The starting design is a 71-residue minibinder that lies against an archaeal HTH asnC-type domain-containing protein, using its first two helices.

Target sequence: MILPSVIGYLKVLSRKQSIYRHLFISSAAYTSMTGRIDYDALEKPAKIDVKDKKILSLLSEDARMPFTQLAKAINLSRDATAHRVERMVKEGIILRFFPNINYDKLGHYTFHVFLLIDEMDKQEQDNLIADLKKHPNIISVIEYSDRWDLELVLLAKDLLEFDHVILEIAAKYPHIILEKDKLEIIRRYNSSFVPPLIREKGHEMDAKVVRRAPPAKVDSVDLHILRLLAKDCRTSTYEIATELGVSADAVGYRIKNLLREEIIRNFTILVNLSKMKYHWYTFSVEMKMFDTRNEKKFESFLQKHKNIIRSVKTLGGWDLLLYVIVQNPREFHHIVKDLKSTFANVVRNYQTWVAFKEHTYNPMPKALEN

Starting binder sequence: GRRMSAREEYRRTKRMAFRNSEDYDRVKFEVMGLFSAQELYAVFLEYVYENRGRFNGRSFVEFVRRKARER

On binder helix 1, R7, R11, K14 and R15 pair with acidic target residues, F18 rests on target L116, R147 and W148, and D25 and K28 hydrogen-bond to target T352. Helix 2 runs from target V354 and F356 to target V6, I7 and L10. All structures here are computed, and the effect of each edit is judged from a model's view of the interface, without measurement. Edits always name binder residues, and each step is made on, and compared with, the best design so far.

The first step, S21A+E22I+Q38K, is predicted to be helpful. K38 gives up the glutamine's hydrogen bond to target Q17 for a salt bridge with target E143, still lying against S145 and F356. I22 trades a hydrogen bond to target N349 for contact with Q351, and A21 stays against target R147. Binder R26 also picks up hydrogen bonds to target N349 and Y350. The new charge pair is a plausible contributor, though no edit is tested alone. All three carry forward.

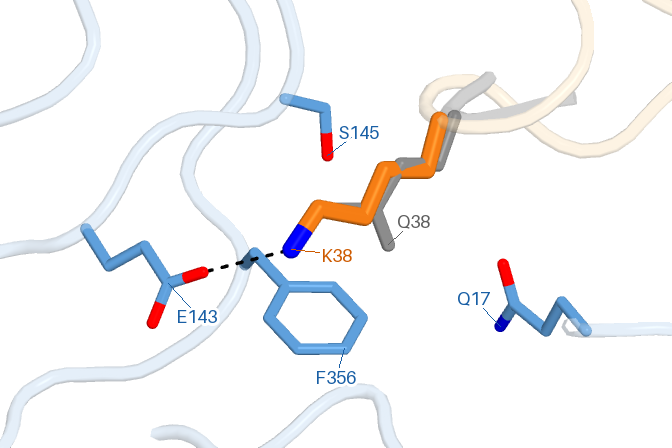
Q38K near target Q17, E143, S145 and F356, with the old side chain gray, the new one orange and target residues blue. These views use one predicted model apiece and draw its polar contacts as dashes; the text goes by what most predictions agree on, which may be fewer bonds.

E9W+A42M is predicted to be very harmful. Neither old residue has a lasting contact here, whereas W9 reaches target V6 and M42 reaches target L13 and S14. Meanwhile binder R7 loses its salt bridge to target E124, and binder Y24 leaves target D146. The added bulk may disturb the fit elsewhere. Both edits are dropped.

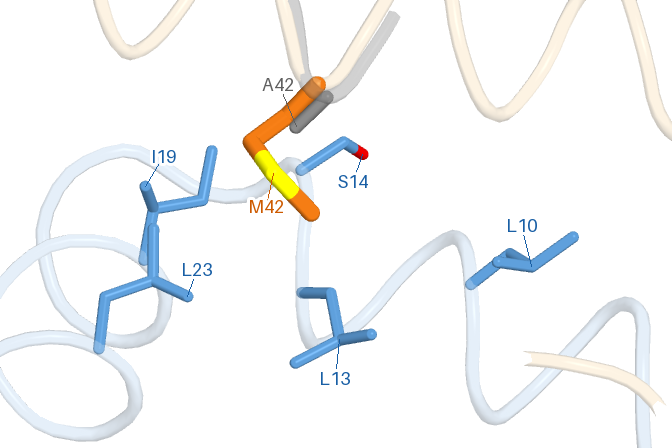
A42M beside target L10, L13, S14, I19 and L23.

A37L+E46S+Y49L also comes out as very harmful in the prediction and is discarded. L37 touches target V354 just as alanine does, and positions 46 and 49 have no persistent partner before or after. These local contacts explain little, although binder D25 and R26 lose hydrogen bonds to the target's T352 backbone and N349, respectively.

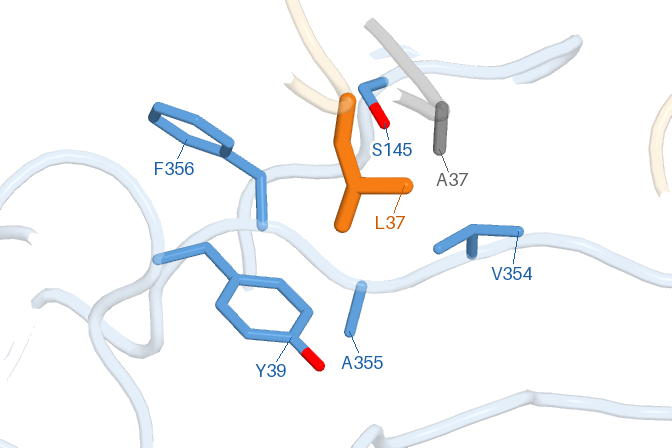
A37L among target Y39, S145, V354, A355 and F356.

For I22H+Y24F+A37K, the prediction is considerable harm. H22 replaces contact with target Q351 by a hydrogen bond to the backbone of Y350, F24 stays on target D146, and K37 adds a hydrogen bond to target H279. Binder Y10 and F18, however, lose touch with target E119 and E179, respectively. The new bonds may come at the expense of helix 1's seating, and the edits are not kept.

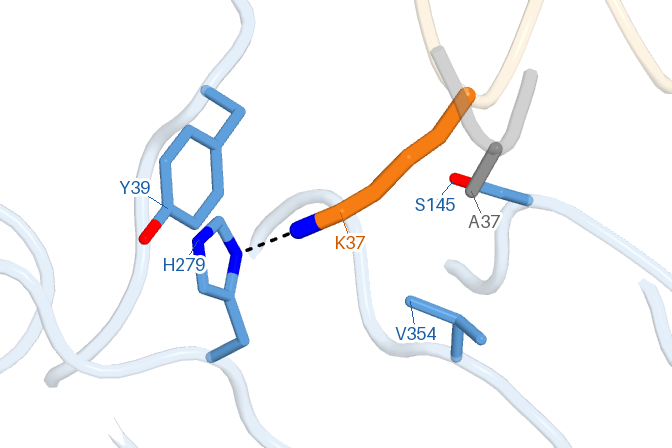
A37K with target Y39, S145, H279 and V354.

A6V+F29W is predicted to be helpful. Alanine at position 6 only grazes target M120, while valine settles against it and against target S5 and V6. W29 keeps the phenylalanine's contacts with target F332 and H333 and extends to Y281, which binder M32 no longer touches. Both larger side chains probably fill available space, but their shares cannot be separated. This becomes the best design so far.

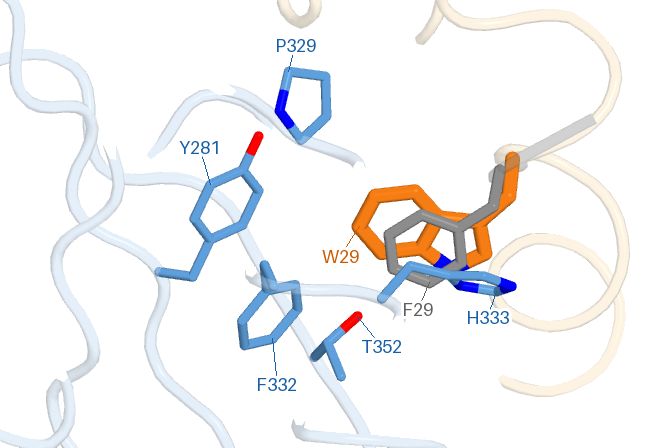
F29W among target Y281, P329, F332, H333 and T352.

R11Y+E39V+L45V is predicted to be severely harmful, and the model can no longer place the binder reliably. R11 normally forms a salt bridge with target D118 and a hydrogen bond to the backbone of H175, and tyrosine cannot supply the charge. Valine at 39 cannot reproduce the glutamate's hydrogen bond to the backbone of target K16, and V45 has less reach than leucine toward target L10. Any of these could matter, and none is retained.

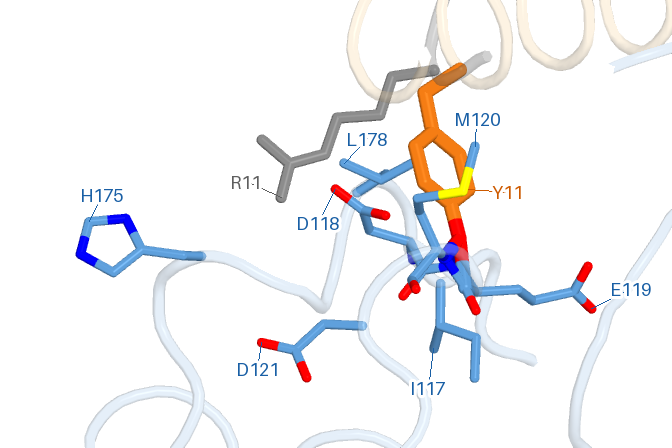
R11Y near target I117, D118, E119, M120, D121, H175 and L178.

Great harm is also predicted for E9I+F18D, which leaves the binding position uncertain and is set aside. E9 touches only target V6, but F18 lies against target L116, R147, W148 and E179. Aspartate removes a broad nonpolar surface and brings a negative charge near that glutamate, making it the likelier cause, although E9I is not tested separately.

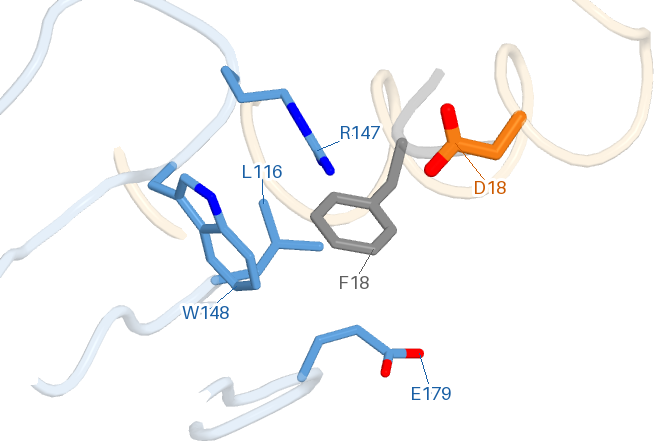
F18D, laid onto the earlier design's pose, with target L116, R147, W148 and E179.

I22V+E39Q is predicted to be harmful. V22 still touches target Q351, but Q39 lets go of target S14, R15 and the backbone of K16. Binder A42 and L45 also lose their contacts with target L13 and L10, respectively. Glutamate's charge may help hold helix 2 against this basic stretch of the target. I22 and E39 stay.

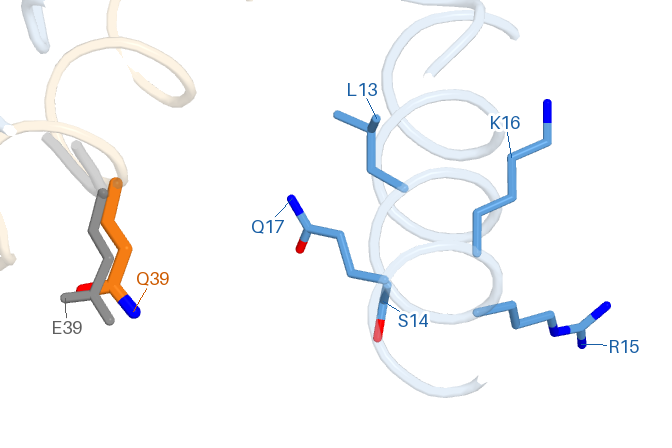
E39Q beside target L13, S14, R15, K16 and Q17.

With E9Y+K38I, the predicted effect is very harmful, and no dependable placement emerges. Isoleucine cannot make K38's salt bridge to target E143, while tyrosine puts a large ring where E9 meets target V6. Losing the charge pair would fit the first step, but every substitution at position 9 has also been part of a much poorer design, so the cause stays open. Neither edit is adopted.

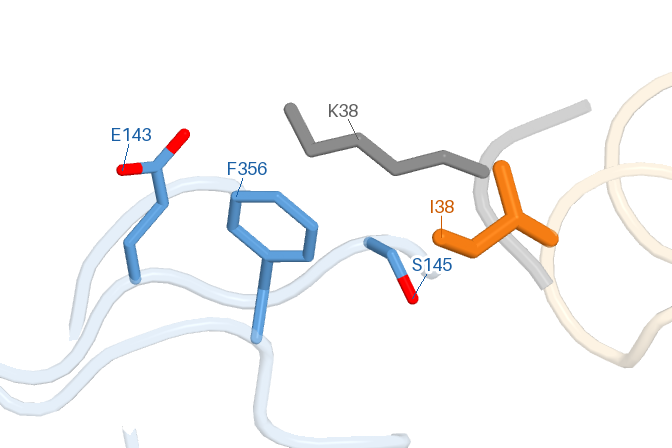
K38I with target E143, S145 and F356.

A37T+E46L+K67A is predicted to be harmful. It removes a possible repulsion between K67, on binder helix 3, and target K11, and T37 adds contact with target S145. But the binder shifts relative to the target: L46 meets target L13 and Y20 in place of the glutamate's L10 and K11, and binder V6 and E9 move from target V6 to I19. The rearrangement may outweigh any electrostatic relief, and the edits are left behind.

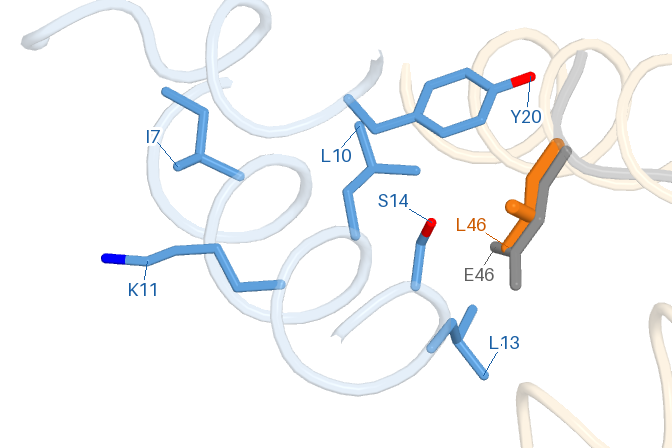
E46L among target I7, L10, K11, L13, S14 and Y20.

R7N+D25E+A42E is predicted to be highly harmful, with no clear bound arrangement, and is dropped. Asparagine cannot replace R7's salt bridges to target D118 and E124. E25 keeps its charge, but its extra length may spoil the hydrogen bonds D25 makes to target T352. E42 puts a charge where alanine sits against target L13 and S14.

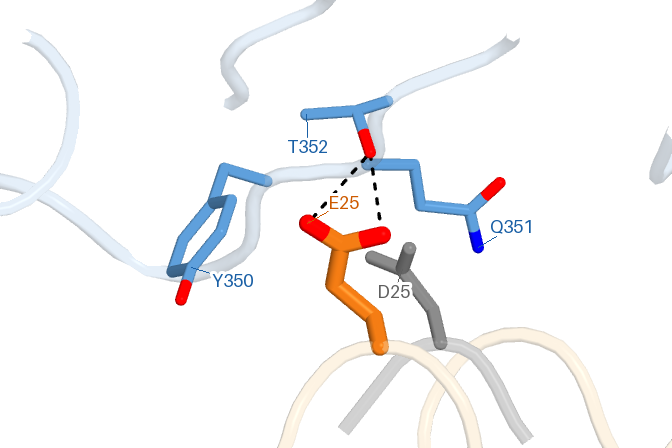
D25E next to target Y350, Q351 and T352.

The prediction for F18M+Y41F+L45R is again very harmful, with the binder's position unresolved. Methionine is nonpolar but lacks the flat ring that F18 presents to target L116, R147 and W148. F41 removes a hydroxyl from the residue touching target D146, and R45 brings a charge to the nonpolar contact with target L10. The individual effects are unknown, and none of the edits carries forward.

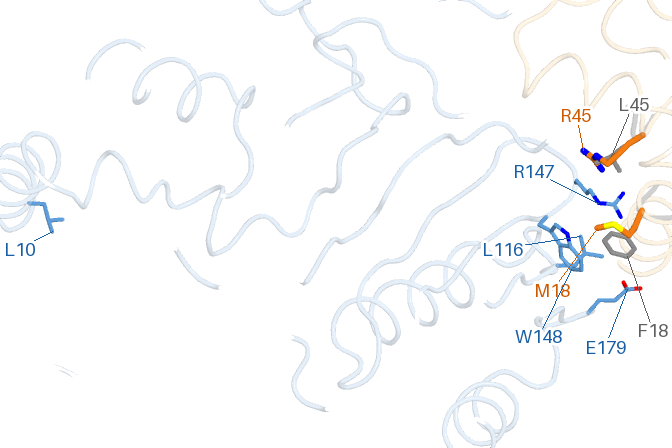
F18M and L45R with target L10, L116, R147, W148 and E179.

V6A+Y10E+E46R is predicted to be strongly harmful, leaves the docking uncertain and is not kept. It undoes the earlier enlargement at position 6 and removes the Y10 ring, which touches target V6, Y9, L10 and M120 and hydrogen-bonds to E119. Glutamate there could repel target E119, just as R46 could repel target K11.

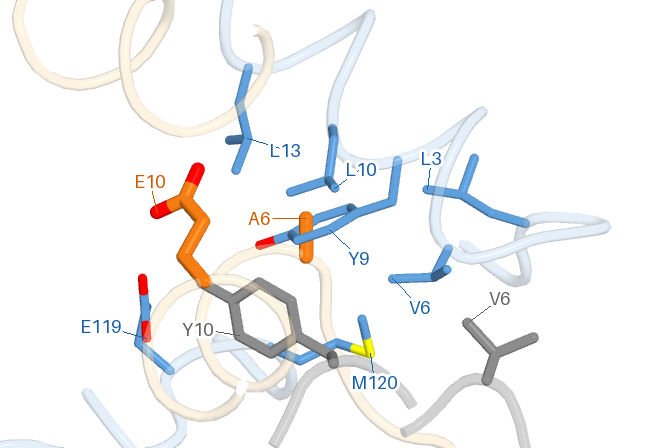
Y10E and V6A, laid onto the earlier design's pose, with target L3, V6, Y9, L10, L13, E119 and M120.

The best design overall combines A6V+S21A+E22I+F29W+Q38K. It is predicted to be far better than the start, and the model is confident in its interface.

Final binder sequence: GRRMSVREEYRRTKRMAFRNAIDYDRVKWEVMGLFSAKELYAVFLEYVYENRGRFNGRSFVEFVRRKARER

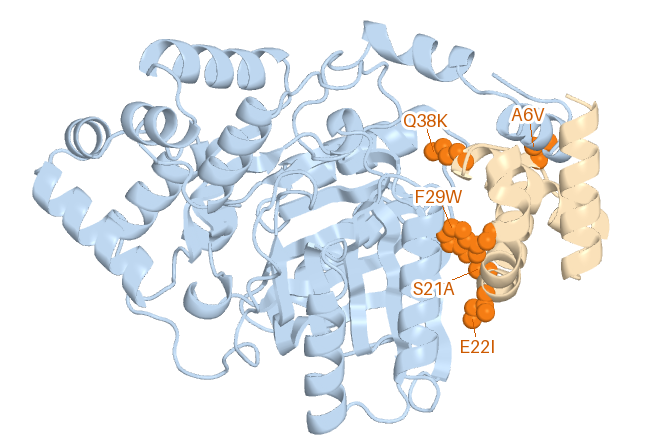
The whole final complex, with the target pale blue, the binder pale orange and side chains that differ from the start as orange spheres.

Because the edits come in groups, what this target wants from a binder is partly inferred from contacts. The predictions favor positive side chains at binder positions 7, 11, 14, 15, 28 and 38, facing target D118, E119, E124, E143, D146, D149 and E179. They favor aromatic rings at 10, 18 and 29, against the target patches around L10 and M120, L116 and W148, and Y281 and F332. Valine at 6, isoleucine at 22 and leucine at 45 supply further nonpolar contact. Aspartate suits position 25, at target T352, and glutamate suits 39 and 46, beside the target's basic K11, R15 and K16.

The predictions argue against removing these charges, shrinking the rings at 10 and 18, putting charges into nonpolar contacts, or enlarging the alanines at 37 and 42. They also favor leaving E9 in place. A new local contact is a poor guide on its own, since several designs that gain one lose established contacts elsewhere and are predicted to fare worse.